Client: The target is a glycosyl hydrolase family 13 catalytic domain-containing protein from Actinomycetota.

Target sequence, possibly a single domain: MADFGYDVSDYCDVDPIFGTLEDFDCLVAEVHRLGMRLLIDLVPNHSSSEHEWFVDSRSSMDSDKRGFYHWRDPSQNGGPPNNWVSHFGGSAWTFDELTEQYYLHLFLPEQPDLNWNNPNVVKEFDNILKFWLARDVDGFRIDVAQGLVKICLWLTIRLGSLS

Starting minibinder: MKREVYSSRDGDSTVTLELVSEDRVRVRYRERRTGITVEAERRDGVWTVVAARDADGRPIDLSPFEEDNYKIAISIMVMAVKLELERERQ

Here is the predicted structure of the unmutated complex.
């Protein structure tokens, strides 16, 4: 089982260690030829700070991508907006000097959290799911937070059916 | 109206998605020791959590972090299930 979602700078590509998308397509075909199934790990909680969405988001408070992430003004003392702690220790908020706001990252500062209250984030993930389904993946392992919820969604509908 | 029940399974947990109606989903997450039930509604293109209950059916308060996790999981599960159903019709 390959993990394709842990460091996401492009949700519609593979880690260069695994080769090209053509190499991935060959892998899928071989997996299926052997009678096996393939899941894609999907980590939808955050993106890489190098992702074009975040680069755009932090470039200006007026960015169309500003709402893709959680940006908040400093508290009265200039510190983080609240006392949330990253899984790796320290505040879950990192200050951005360009726009003078904090952004949320429950993991590393290089892994800013996506704002799922924004329907455009939802729409982008609909497109991401379509991309991978078109390449015949068999399902997704959805890891929305370490230690809280891990969901494997095999896309084959259960035998014995729905009414 | 209760229409569909989906489940996924891994080694330690099961998740059941129940589409109560076009705009309401009930998710049952069970990782060995919880029986938490989460209910969400779709509003303005996004799912929001509207209720959570423990294994005994009692209401529980989710932190904003926990609510976001369920919202994300529900959004993706609903999208994936709908896409899979569309593929089967073709």
């Amino acid at each position: 089982m390959a993990d394709f979602g842990y460091d996401v700078s492009d949700y519609c590509d593979v880690d260069p260690i695994f080769g090209t998308l053509e190499d991935f397509d060959c892998l899928v075909a071989e997996v299926h030829r052997l009678g096996m199934r393939l899941l894609i790990d999907l980590v939808p909680n955050h993106s890489s700070s190098e992702h074009e969405w975040f680069v755009d988001s932090r470039s200006s408070m007026d960015s169309d991508k500003r709402g893709f992430y959680h940006w908040r003004d400093p508290s009265q003392n200039g510190g983080p907006p609240n006392n949330w702690v990253s899984h790796f220790g320290g505040s879950a908020w990192t200050f951005d000097e360009l726009t003078e706001q904090y952004y949320l990252h429950l993991f590393l500062p290089e892994q800013p959290d996506l704002n799922w209250n924004n329907p455009n984030v939802v729409k982008e993930f609909d497109n991401i799911l379509k991309f991978w389904l078109a390449r015949d993946v068999d399902g997704f392992r959805i890891d929305v937070a370490q230690g809280l919820v891990k969901i494997c969604l095999w896309l084959t509908i259960r035998l014995g059916s729905l009414s | 109206m209760k229409r569909e029940v989906y489940s996924s399974r891994d080694g330690d947990s099961t998740v059941t998605l129940e589409l109560v109606s076009e705009d309401r989903v009930r998710v049952r997450y069970r990782e060995r020791r919880t029986g938490i039930t989460v209910e969400a509604e779709r509003r303005d293109g996004v799912w929001t959590v509207v209720a959570a209950r423990d294994a005994d059916g009692r209401p529980i308060d989710l932190s904003p972090f926990e609510e976001d996790n369920y919202k994300i999981a529900i959004s993706i599960m609903v999208m994936a299930v709908k896409l899979e159903l569309e593929r089967e019709r073709q």

Consultant: All structures and outcomes here are computed, not measured.

Client: The first trial is Arg9Tyr/Tyr70Gln/Ile76Leu. The binder's loop residue Arg9 lies near target Arg158. On its helix, Tyr70 grazes target Val149, and Ile76 nestles among target Leu42, Pro44, Trp116, Leu129 and Ile142. What is the expected affinity change?

Consultant: A large decrease. The variant cannot be placed reliably on the target, and no single change can be blamed.

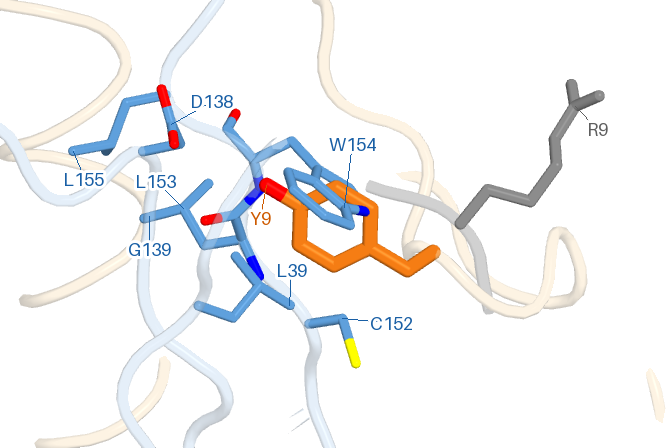
Arg9Tyr overlaid on the parent's pose, with the old side chain gray, the new orange and target residues, including Leu153 and Trp154, blue. The close-ups each come from a single predicted structure, whose polar contacts are dashed; the discussion ignores those that don't recur across predictions.

Client: In Asp10Leu/Ile72Phe, loop residue Asp10 has no steady contact, while helix residue Ile72 meets target Pro44, Trp116 and Val144. Is the variant or the parent predicted to bind more tightly?

Consultant: The parent, by far. No dependable binding position emerges. Phenylalanine may crowd the site, though the loop change could also matter.

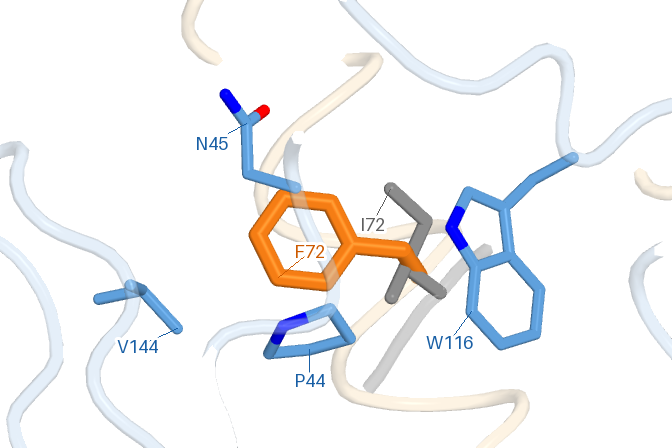
Ile72Phe beside target Pro44, Trp116 and Val144.

Client: Arg3Asn/Val46His/Ala73Phe alters strand residues Arg3, without lasting contacts, and Val46, against target Pro119. Helix residue Ala73 brushes target Val144 and Ile151. Is predicted binding stronger, weaker or unchanged?

Consultant: Weaker. Phe73 reaches target Ile142 and Leu153, but His46 only skims target Asn117, and Asn3 stays unengaged. Losing the proline contact may outweigh the gains.

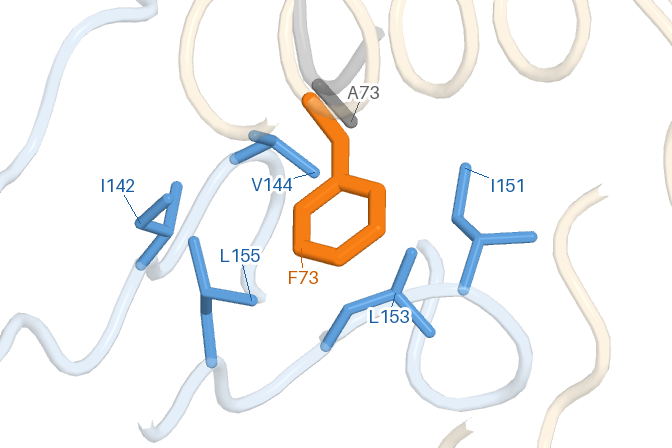
Ala73Phe near target Ile142, Val144, Ile151 and Leu153.

Client: Next is Gly45Tyr/Val46Ile/Ile76Phe. Loop residue Gly45 grazes target Val122, Val46 meets target Pro119, and Ile76 occupies the hydrophobic patch around target Trp116. How is affinity expected to move?

Consultant: Sharply down. Tyr45 meets target Pro119, Val122 and Lys123, Ile46 keeps the proline contact, and Phe76 adds target Phe125. However, the binder shifts and its Tyr6 leaves target Ile157, so the added bulk may disturb the fit.

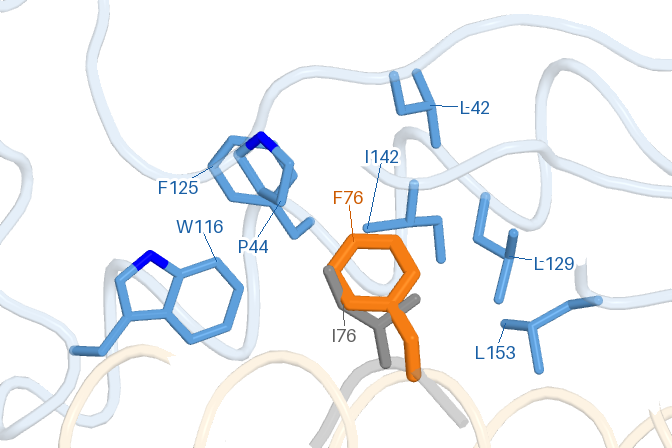
Ile76Phe among target Leu42, Trp116, Phe125 and Ile142.

Client: Lys71Glu replaces a helix lysine that leans on target Trp116 and hydrogen-bonds to target Asn117. Which is the tighter predicted binder?

Consultant: The parent, by a wide margin. The variant has no reliable placement, suggesting that this site tolerates a negative charge poorly.

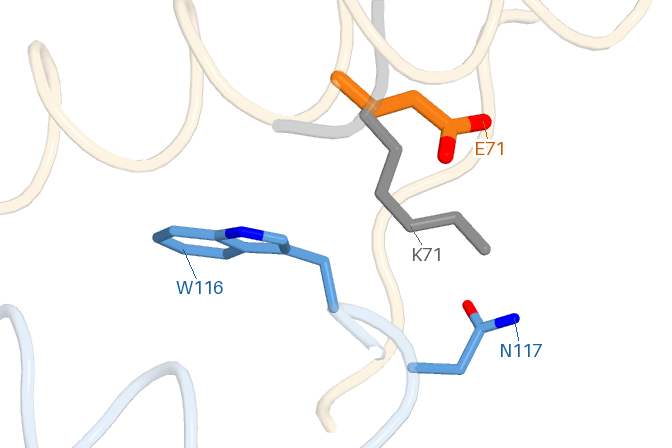
Lys71Glu beside target Trp116 and Asn117.

Client: Met79Tyr changes a helix residue lying against target Val122, Phe125, Asp126 and Leu129. Stronger, weaker or the same in the predictions?

Consultant: Weaker. Tyr79 gains a hydrogen bond to target Lys130 but loses target Val122 and Phe125. The rigid ring probably fits this largely nonpolar surface less well than an aliphatic chain.

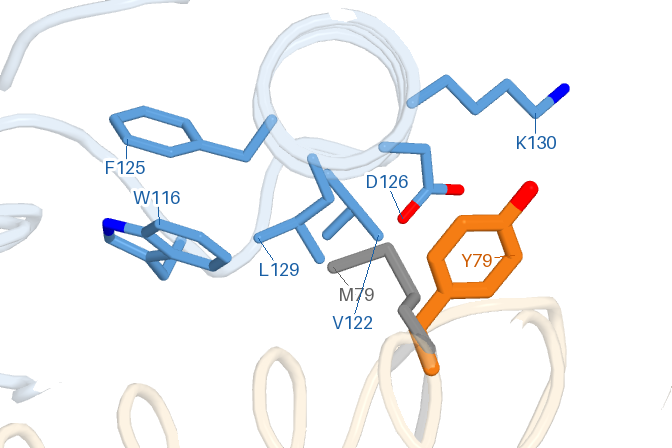
Met79Tyr with target Val122, Phe125, Asp126, Leu129 and Lys130.

Client: What affinity change is expected from Tyr70Gln alone, given that the tyrosine only brushes target Val149?

Consultant: A large decrease, with no trustworthy bound position. So light a contact doesn't explain it, but this change could by itself account for the first trial's loss.

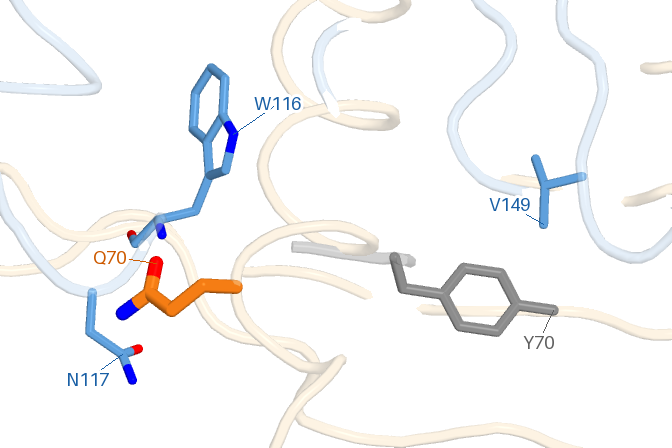
Tyr70Gln overlaid on the parent's pose, near target Trp116, Asn117 and Val149.

Client: In Glu4Phe/Ser75Met/Met79Leu, strand residue Glu4 has no steady partner, helix residue Ser75 touches target Trp116, and Met79 rests along the target helix bearing Phe125. Does the modelled affinity favor variant or parent?

Consultant: The parent, heavily. Phe4 grazes target Gly160 and Ser161, Met75 stays on the tryptophan, and target Phe125 now meets binder Ile76 instead of position 79. These contacts reveal no clear culprit.

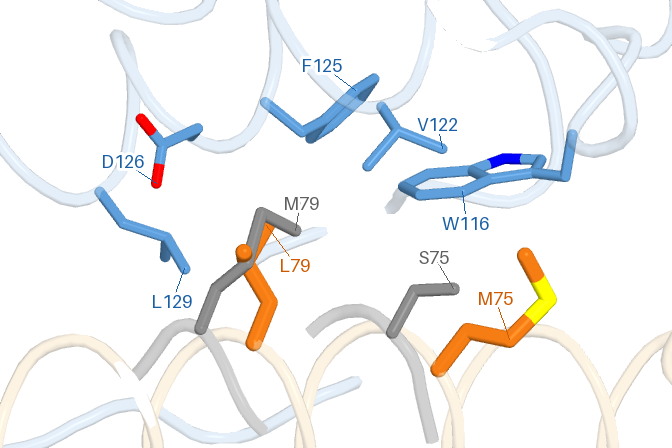
Ser75Met/Met79Leu against target Trp116, Val122, Phe125 and Leu129.

Client: Met77Asp/Leu85Ile changes helix residues touching target Ile151 and Ile157, respectively. Would the prediction be stronger, weaker or unchanged binding?

Consultant: Much weaker. Both contacts vanish. Despite gains elsewhere, binder Tyr6 also loses target Ile157, and binder Asn69 loses target Val144. A charge facing hydrophobic residues is a plausible cause, though it isn't isolated.

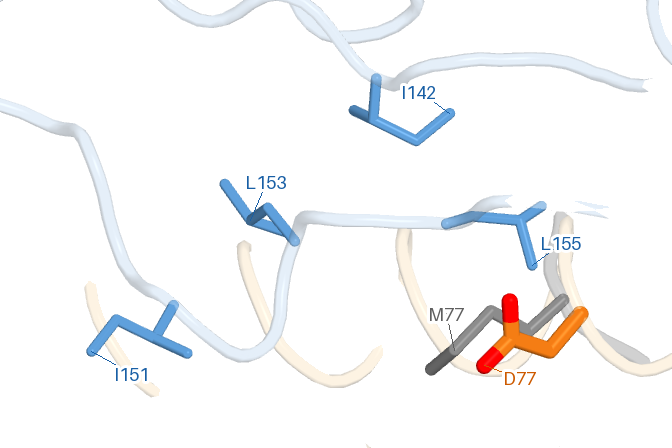
Met77Asp near target Ile142, Ile151 and Leu153.

Client: Lys71Gln/Met79Leu revisits the lysine on target Trp116 and Asn117, and the methionine on target Val122, Phe125, Asp126 and Leu129. What happens to expected affinity?

Consultant: It increases, and this becomes the parent. Gln71 keeps the hydrogen bond to target Asn117, so a positive charge seems unnecessary, and Leu79 retains the methionine's partners. The binder shifts: its Tyr6 trades target Ile157 for Cys152, while its Val5 and Ala80 reach target Leu153 and Leu155, respectively. That reseating may help, but neither change earns sole credit.

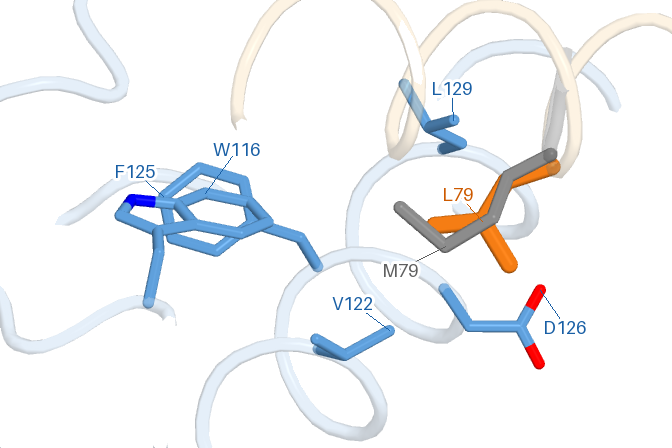
Met79Leu against target Val122, Phe125, Asp126 and Leu129.

Client: In Tyr6Phe/Asp68Tyr/Gln71Ser, strand residue Tyr6 touches target Cys152, helix residue Asp68 grazes target Asn45, and Gln71 bonds to target Asn117. Which is predicted to hold tighter, variant or new parent?

Consultant: The parent, by far. The binder moves, and Tyr68 hydrogen-bonds to the target's His70 and Leu114 backbone, but Phe6 and Ser71 make no lasting contact. Serine is probably too short to replace glutamine.

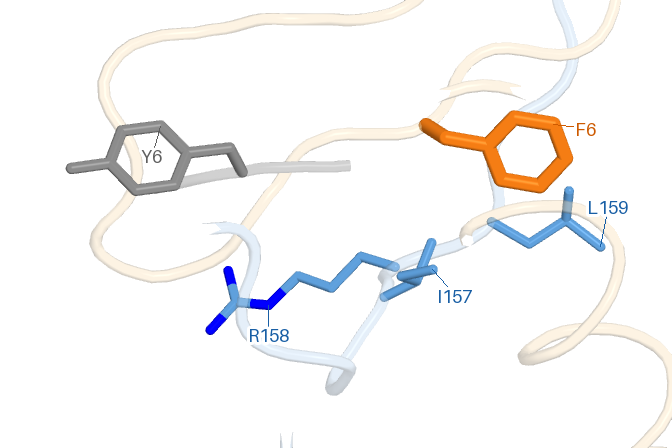
Tyr6Phe near target Ile157, Arg158 and Leu159, with the parent overlaid on the new pose.

Client: Thr48Lys changes a strand residue with no steady target contact. Is computed binding stronger, weaker or level?

Consultant: Stronger, and the change is carried forward. Lys48 hydrogen-bonds to target Asn117, and Gln71 adds a bond to the target's Trp116 backbone, although Ala80 loosens from target Leu155. Lysine's longer reach probably reinforces this polar anchor.

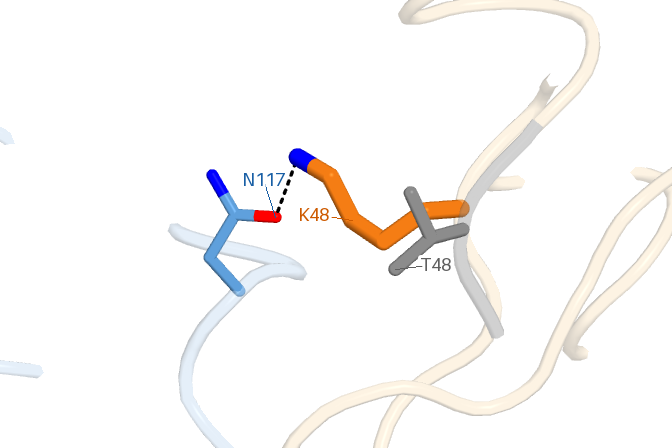
Thr48Lys beside target Asn117.

Client: Tyr6Trp enlarges a residue that now only brushes target Trp154 and Thr156. What is the expected effect on affinity?

Consultant: A decrease. The binder shifts, and Trp6 merely grazes target Arg158. The larger ring apparently finds no useful packing.

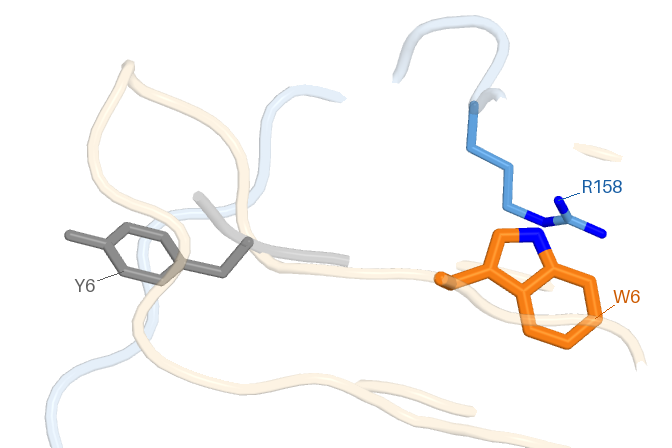
Tyr6Trp near target Arg158, with the parent overlaid on the new pose.

Client: Tyr29Phe removes a hydroxyl from a strand residue without a stable target partner. Which version is predicted to bind better?

Consultant: The parent. Phe29 is equally unengaged, so direct contacts don't explain the loss. Binder Arg9 now approaches target Arg37, which might add repulsion.

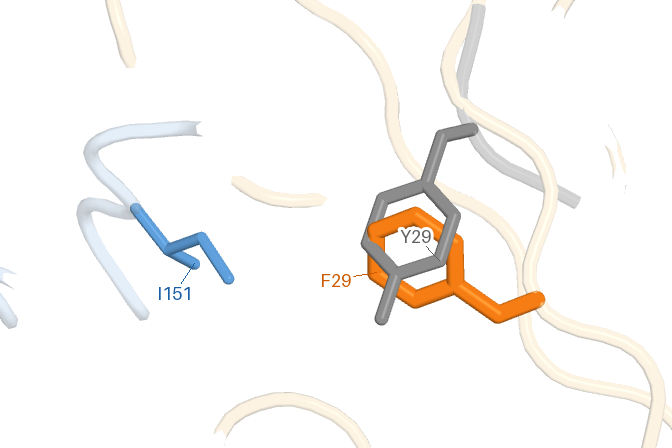
Tyr29Phe and target Ile151, with the parent overlaid on the new pose.

Client: Ala80Leu/Leu83Phe/Leu85Ile lies along the helix. Ala80 skims target Leu129, Leu155 and Ile157, Leu83 rests on target Leu129, Lys130 and Leu133, and Leu85 now lacks a steady contact. Is predicted binding stronger, weaker or unchanged?

Consultant: Stronger, and all three changes stay. Leu80 settles against target Leu129, Phe140 and Leu153, Phe83 keeps target Lys130 and Leu133, and Ile85 remains unengaged. Binder Asn69 gains target Ala145, while binder Ile76 and Leu79 lose target Phe125. Leu80 may fill hydrophobic space that alanine left empty, but its contribution isn't isolated.

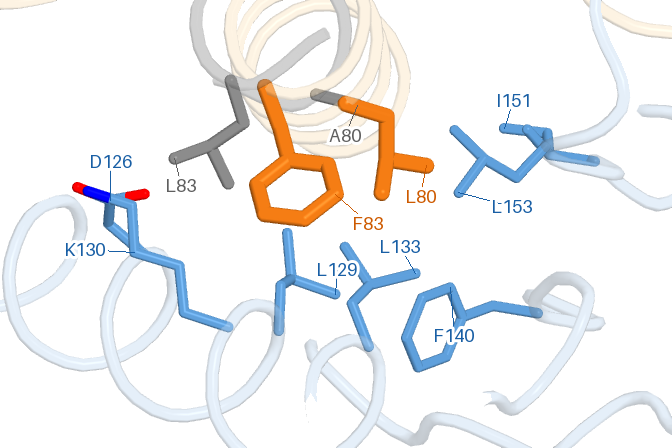
Ala80Leu/Leu83Phe among target Leu129, Lys130, Leu133, Phe140 and Leu153.

Client: Which design is best overall?

Consultant: The one carrying Thr48Lys/Lys71Gln/Met79Leu/Ala80Leu/Leu83Phe/Leu85Ile. It is predicted to bind far better than the start, with a confidently modelled interface.

Final sequence: MKREVYSSRDGDSTVTLELVSEDRVRVRYRERRTGITVEAERRDGVWKVVAARDADGRPIDLSPFEEDNYQIAISIMVLLVKFEIERERQ

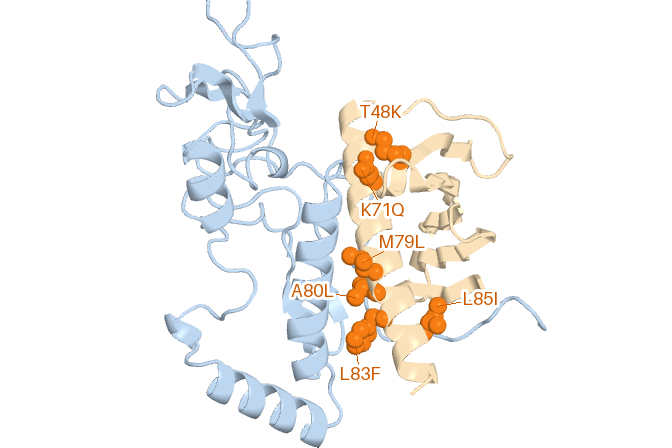
The final complex, with the target pale blue, the binder pale orange and side chains that differ from the start as orange spheres.

Client: What does this target want from a binder?

Consultant: The predictions favor a helix with a mostly aliphatic face. Binder Ile72 and Ile76 cover the patch around target Pro44 and Trp116, Met77 meets target Ile151, and Leu79 and Leu80 flank target Leu129. Aromatics suit either end, with Phe65 on target Trp84 and Leu106, and Phe83 on target Lys130 and Leu133. Beside that face, they favor long hydrogen-bond donors, Lys48 and Gln71, reaching target Asn117.

They also favor keeping binder Tyr6, Tyr29 and Tyr70, however sparse their contacts look, and avoiding glutamate at 71 and tyrosine at 79. Phenylalanine at 72, 73 or 76, serine at 71 and aspartate at 77 look unfavorable too, though less certainly, since each came with other changes.